# Tuning a helical minibinder against a Serratia helix-turn-helix protein

The starting design is a 94-residue minibinder that lays its first and third helices against a helix-turn-helix domain-containing protein from Serratia. All structures and binding effects described here are computed, not measured.

Target sequence: MNTFRCCINQLAKERGITIKQIAQRIGVSRSTAVRMMNSDALSQSGRQMFAIAVGVTLKDINEICRMIDEMEGDFKKGDNHGH

Starting binder: MRERGLSKEARRIARRILKAALDEMFYVREVAREAGLSEEEEDELFEIVIEFAVDALYRLLFDEGIDDSTIEEITERYKAKFRELFRIMRRARR

The binder's Leu6, Ala14, Arg15, Leu18 and Tyr78 gather around target Phe75. Helix 3 follows the target's Met71, Met67 and Ile64 toward Asp60, while helix 1 reaches across to target Gln10. Each variant is built on the best design so far, called the template, and compared with it.

## Helix 1 and the edges of the interface

The first variant changes lysine 8 to glycine and lysine 19 to arginine, and ranks about level with the start. Position 8 has no lasting target contact either way. Arg19 trades the lysine's faint touch on target Met1 for a salt bridge with target Glu72, but the pair brings no net benefit and the template stays.

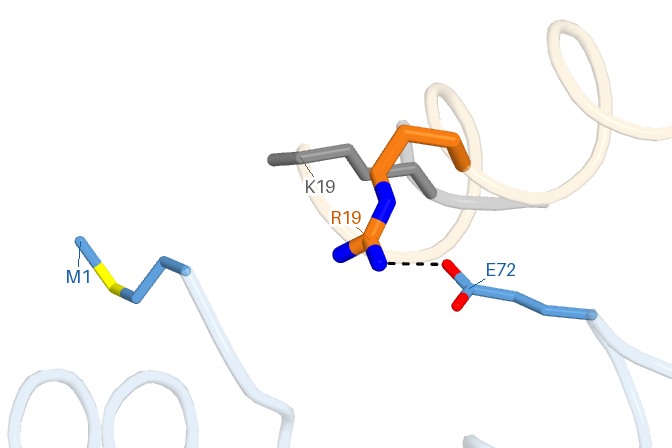
Lysine 19 to arginine, with the old side chain in gray, the new one in orange, and target Met1 and Glu72 in blue. Here and below, any dashes link polar atoms that lie close in one sampled model; the text counts only contacts that most of the models share.

Combining leucine 18 to valine, lysine 19 to arginine, glutamate 30 to arginine and alanine 92 to valine makes predicted binding much stronger. Where Leu18 met target Phe75, Val18 sits against Ile68, Met71 and Glu72. Arg19 bridges to target Glu72 and hydrogen bonds to Thr3 and the Met1 backbone. Arg30 rests against target Lys13 despite their like charges, and Val92, just past helix 3, adds hydrophobic contact with target Val56. The credit cannot be divided, and all four mutations enter the new template.

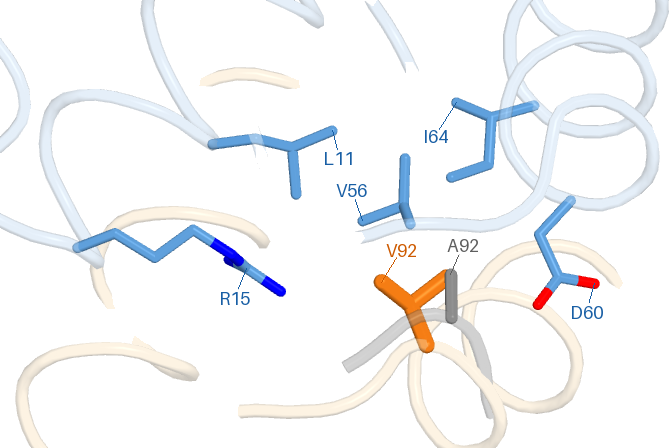
Alanine 92 to valine, beside target Val56, Asp60 and Ile64.

With methionine 1 to tyrosine and arginine 30 to tryptophan, predicted affinity falls sharply. The binder's Met1 lay against target Phe75, whereas the tyrosine finds no stable partner, and Trp30 only grazes target Lys13. Neither ring turns its extra surface into packing.

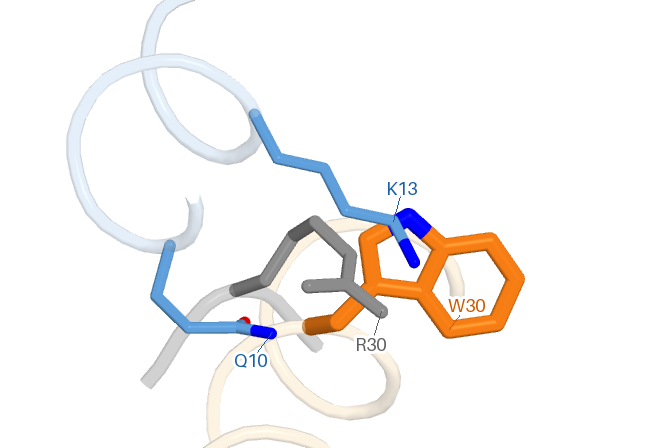
Arginine 30 to tryptophan, near target Gln10 and Lys13.

A variant carrying lysine 8 to asparagine, arginine 30 to histidine, lysine 81 to arginine and glutamate 84 to aspartate ranks far lower. Asn8 and His30 make no sustained contact. On helix 3, position 81 switches its salt bridge from target Glu70 to Asp74, and the shorter Asp84 scarcely reaches target Met67. Binder Arg19 also loses its hydrogen bonds to the target's N-terminus, so the cost may be spread widely.

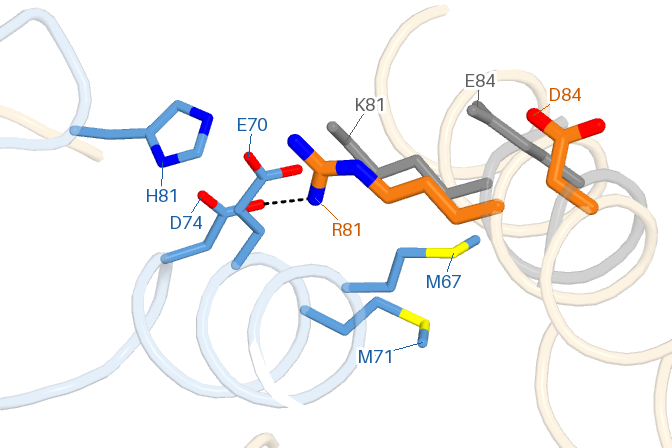
Lysine 81 to arginine and glutamate 84 to aspartate, with target Met67, Glu70 and Asp74.

Mutating valine 18 to isoleucine, arginine 30 to glutamate, isoleucine 88 to valine and arginine 93 to asparagine is expected to reduce affinity. Locally, much looks attractive: Glu30 pairs with target Lys13, Asn93 hydrogen bonds to target Glu14 and Arg15, and Val88 stays on target Ile64. However, Ile18 exchanges target Ile68 and Glu72 for Phe75, and binder Arg19 again loses its hydrogen bonds, which may outweigh those gains.

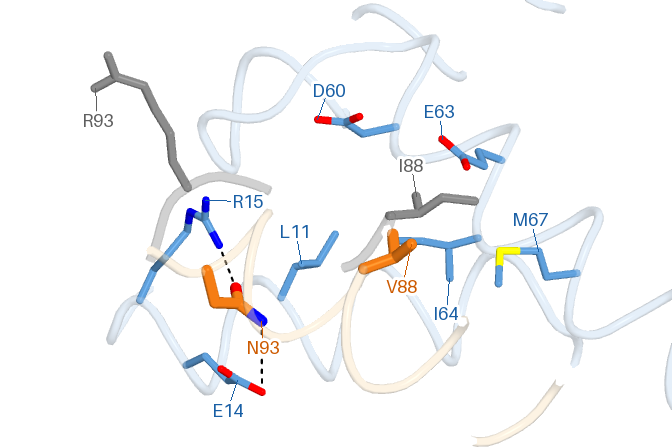
Isoleucine 88 to valine and arginine 93 to asparagine, with target Glu14, Arg15, Ile64 and Met67.

Pairing lysine 8 to glutamate with arginine 93 to asparagine gives much weaker predicted binding. Asn93 makes the same bonds as before, but Glu8 puts a negative charge near target Asp79, which the lysine only brushed. Repulsion is a plausible contributor, as is the renewed loss of binder Arg19's hydrogen bonds.

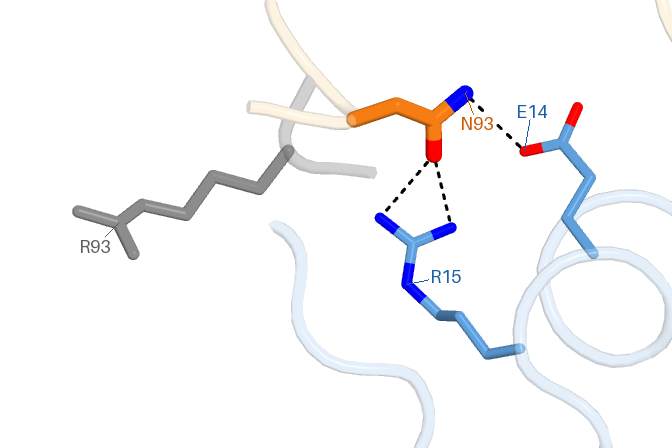
Arginine 93 to asparagine, beside target Glu14 and Arg15.

## The hydrophobic face and the patch around target Glu14

Valine 18 to isoleucine with tyrosine 78 to asparagine ranks lower. In the template, Tyr78 lies against target Met71, Asp74 and Phe75, hydrogen bonding to Asp74 and the Met71 backbone. The small asparagine hardly reaches any of them, and Ile18 again gives up target Ile68.

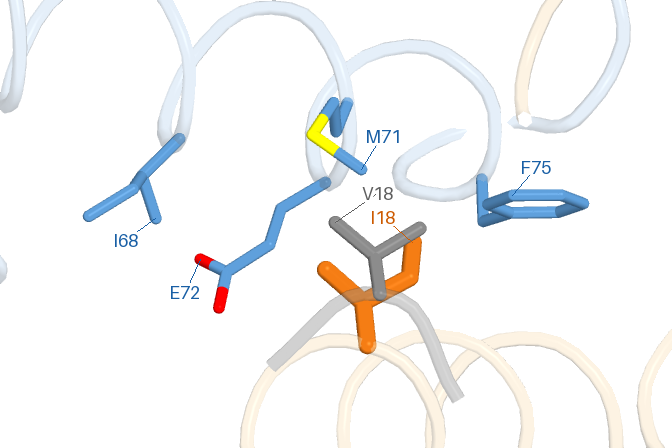
Valine 18 to isoleucine, among target Ile68, Met71, Glu72 and Phe75.

The next variant takes aspartate 23 to isoleucine, phenylalanine 26 to threonine, phenylalanine 82 to leucine and glutamate 84 to phenylalanine, and predicted affinity falls steeply. In the template, Asp23 hydrogen bonds to target Gln10, Phe26 covers target Cys7, Gln10 and Leu11, and Phe82 and Glu84 meet target Met71 and Met67 respectively. The variant cannot be placed reliably, so its contacts are unknown. Disturbing both binding helices at once may be too much.

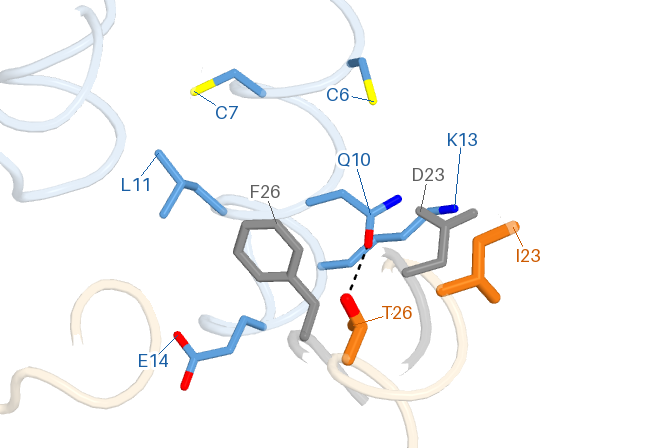
Phenylalanine 26 to threonine and aspartate 23 to isoleucine, with target Cys7, Gln10 and Leu11.

Arginine 29 to glutamine plus glutamate 84 to aspartate is expected to reduce affinity greatly. Arg29, on helix 1, forms a salt bridge with target Glu14 that neutral glutamine cannot replace, and Asp84 draws back from target Met67. Both new side chains seem too short to do the old jobs.

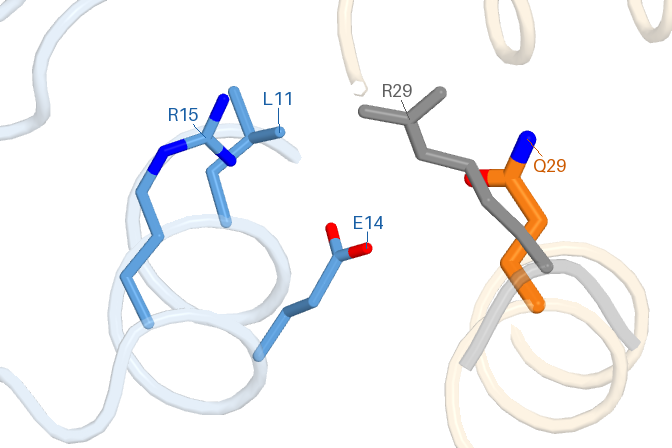
Arginine 29 to glutamine, near target Leu11, Glu14 and Arg15.

After alanine 14 to tryptophan and arginine 29 to glutamate, predicted binding is far weaker. Trp14 keeps target Phe75 and adds packing and a backbone hydrogen bond at target Met71, but neighboring binder Arg15 loses its bond to the Phe75 backbone. Glu29 drops out of contact, as might be expected of an acid facing target Glu14.

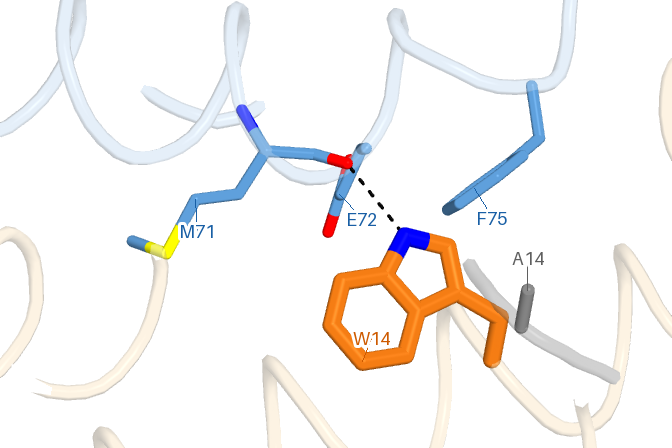
Alanine 14 to tryptophan, beside target Met71, Glu72 and Phe75.

Changing glutamate 3 to methionine, arginine 29 to histidine, tyrosine 78 to phenylalanine and glutamate 84 to leucine produces a variant that ranks lower. Met3 picks up target Phe75, and Leu84 holds on to target Met67. His29 offers target Glu14 a hydrogen bond in place of the salt bridge. Phe78, lacking the hydroxyl, loses the tyrosine's hydrogen bonds and contacts only target Met71. The added hydrophobic contact apparently does not repay the polar losses.

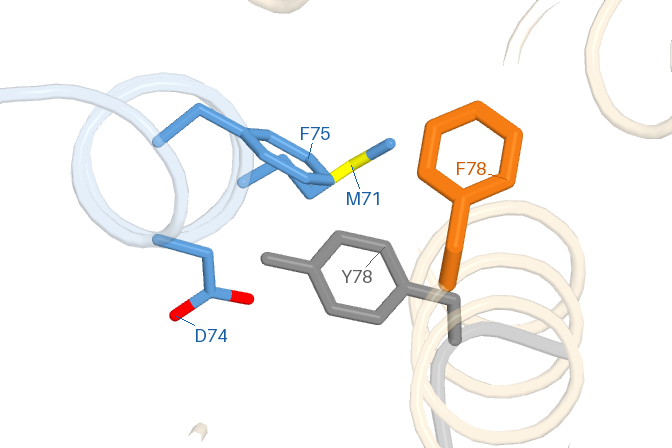
Tyrosine 78 to phenylalanine, with target Met71, Asp74 and Phe75.

Predicted affinity falls with arginine 29 to isoleucine and arginine 30 to leucine. Leu30 settles against target Glu14 instead of Lys13, while Ile29 makes only glancing contact with that glutamate. Neither can answer its charge, which suggests that this polar patch is a poor home for aliphatic side chains.

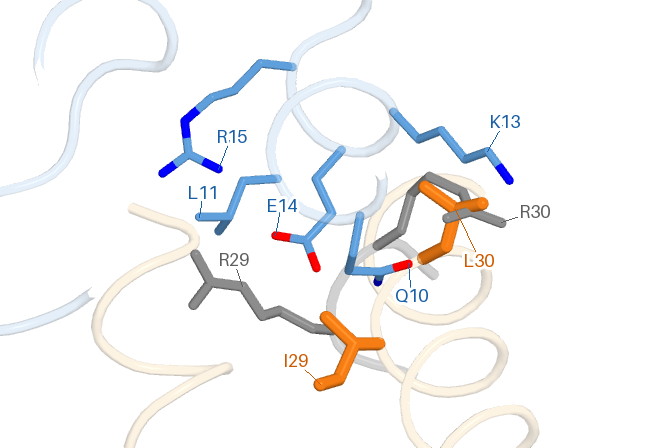
Arginine 29 to isoleucine and arginine 30 to leucine, facing target Lys13, Glu14 and Arg15.

## Helix 3 and the loop beyond it

Lysine 8 to glutamine together with valine 92 to glutamine ranks much lower. Gln8 stays clear of the target. Gln92 retains the valine's packing and adds hydrogen bonds with target Arg15, Thr57 and Asp60, so the local contacts do not explain the result. Farther off, binder Arg15 and Val18 both lose their packing against target Glu72.

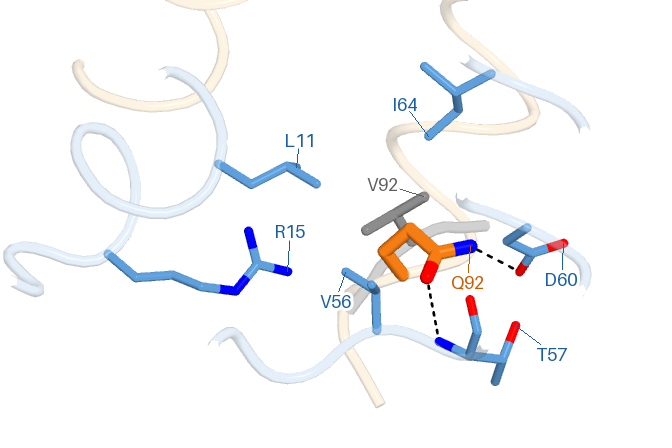
Valine 92 to glutamine, among target Arg15, Val56, Thr57 and Asp60.

With methionine 1 to histidine, leucine 57 to tyrosine, leucine 85 to tryptophan and valine 92 to lysine, predicted binding is much weaker. Leu85 fitted against target Ile64, Met67 and Ile68. The tryptophan keeps Ile64 but reaches toward target Cys7, Leu11 and Ile61, and the whole binder shifts, perhaps to accommodate its bulk. Tyr57, on helix 2, gains target Met71, but His1 and Lys92 are disengaged, and binder Arg11 and Ala14 come off target Phe75.

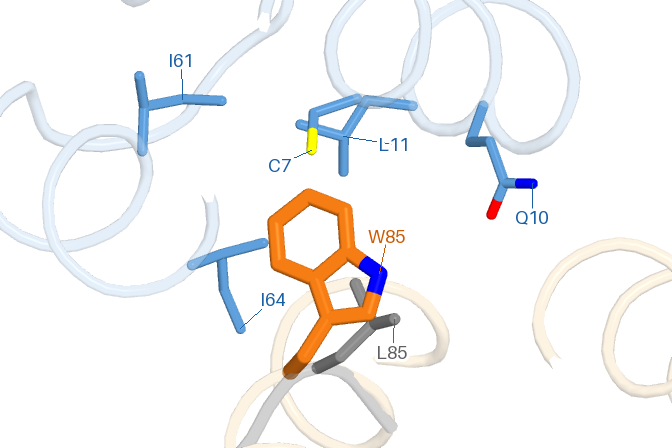
Leucine 85 to tryptophan, with the old binder overlaid on the new pose near target Cys7, Leu11, Ile61 and Ile64.

Arginine 29 to alanine and tyrosine 78 to leucine are together expected to reduce affinity by a wide margin. Alanine removes the salt bridge to target Glu14. Leucine preserves packing with target Met71 but none of the tyrosine's other contacts, so two separate parts of the interface are thinned at once.

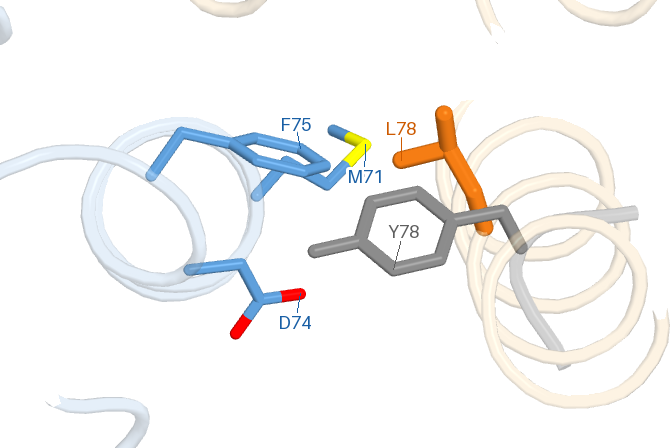
Tyrosine 78 to leucine, beside target Met71, Asp74 and Phe75.

For leucine 85 to isoleucine with isoleucine 88 to valine, predicted affinity rises. Ile85 meets the same target residues as the leucine, and Val88 adds target Asp60 to Glu63 and Ile64, although binder Met89 slips off Ile64. These compact side chains may simply fit the target helix more comfortably. This variant becomes the template.

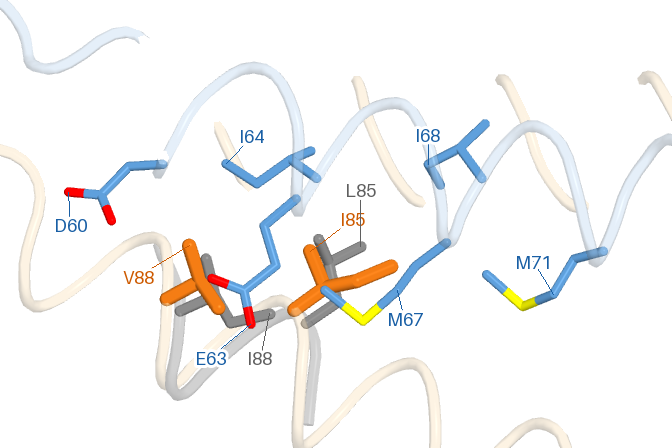
Leucine 85 to isoleucine and isoleucine 88 to valine, along target Asp60, Glu63, Ile64, Met67 and Ile68.

Aspartate 23 to asparagine, combined with the reversion of isoleucine 85 to leucine, ranks higher. Asn23 keeps the hydrogen bond to target Gln10 while shedding a negative charge. Leu85 touches target Ile64 and Met67 but not Ile68, binder Met89 regains Ile64, and Val88 leaves target Asp60. These small exchanges offer no clear explanation. Both mutations are carried into the template.

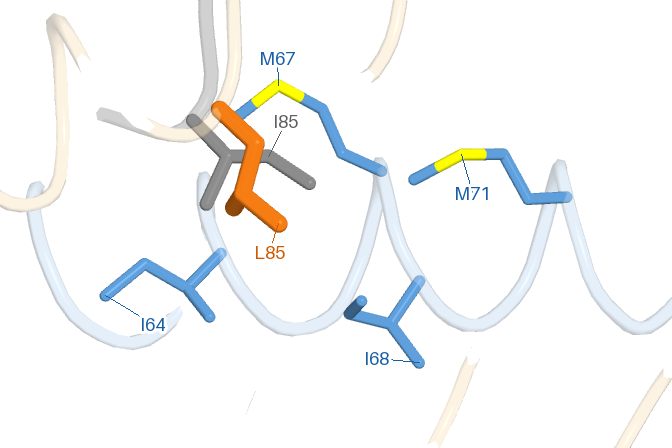
Isoleucine 85 to leucine, with target Ile64, Met67, Ile68 and Met71.

## Helix 1 at the end of the target's last helix

Arginine 15 to leucine with leucine 22 to isoleucine leaves predicted binding far weaker. Ile22 still meets target Ile68. Leu15 keeps target Glu72 and Lys76 but loses both the packing against Phe75 and the hydrogen bond to its backbone. Arginine suits the exposed carbonyls at a helix end, whereas a leucine side chain has no donor to offer them.

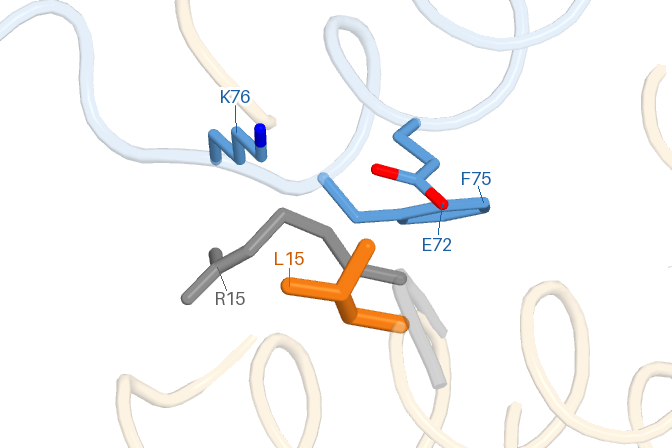
Arginine 15 to leucine, beside target Glu72, Phe75 and Lys76.

A variant with arginine 15 to glutamate and arginine 29 to asparagine ranks far lower. Glu15 only skims target Phe75 and Lys76, and Asn29 hydrogen bonds to target Glu14 without the charge pairing. As with leucine at position 15, the bond to the target's Phe75 backbone disappears, which hints that it matters, though neither variant isolates it.

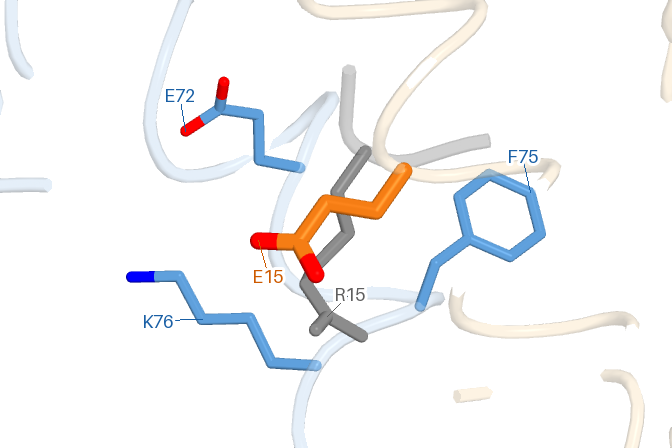
Arginine 15 to glutamate, near target Glu72, Phe75 and Lys76.

## The whole interface

The best design overall is the variant that introduces Asn23 and restores Leu85. It ranks far higher than the start, and its interface is predicted with confidence. It carries leucine 18 to valine, lysine 19 to arginine, aspartate 23 to asparagine, glutamate 30 to arginine, isoleucine 88 to valine and alanine 92 to valine.

Final binder: MRERGLSKEARRIARRIVRAALNEMFYVRRVAREAGLSEEEEDELFEIVIEFAVDALYRLLFDEGIDDSTIEEITERYKAKFRELFRVMRRVRR

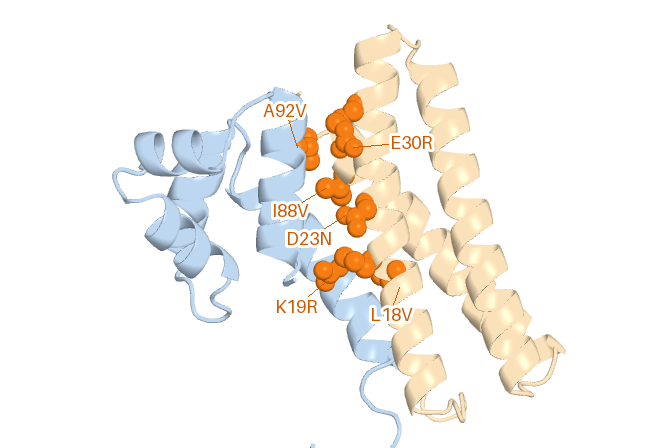
The final complex, with the target in pale blue, the binder in pale orange and side chains that differ from the start as orange spheres.

Since every variant combines mutations, preferences at single positions are inferences. The predictions favor modest aliphatic side chains along the target's hydrophobic stripe from Val56 through Ile64, Met67 and Ile68 to Met71: valine at binder positions 18, 88 and 92, and leucine or isoleucine at 85. They also favor keeping the aromatics, with Phe26 over target Cys7 and Leu11, Phe82 on target Met71, and Tyr78 supplying both a ring and a hydroxyl near target Asp74 and Phe75.

Around that core, the predictions favor long, positive hydrogen bond donors: binder Arg15 at the target's Phe75 backbone, Arg19 between target Glu72 and the N-terminus, and Arg29 at target Glu14. Binder Asn23 and Arg30 complete this edge by bonding to target Gln10.

The changes to avoid are shortening those arginines or removing their charge, replacing Tyr78, trimming position 84 to aspartate, and placing tryptophan at 14, 30 or 85. Extra hydrogen bonds from the binder's tail are no guarantee of stronger predicted binding, particularly when helix 1 loses contacts in the same variant.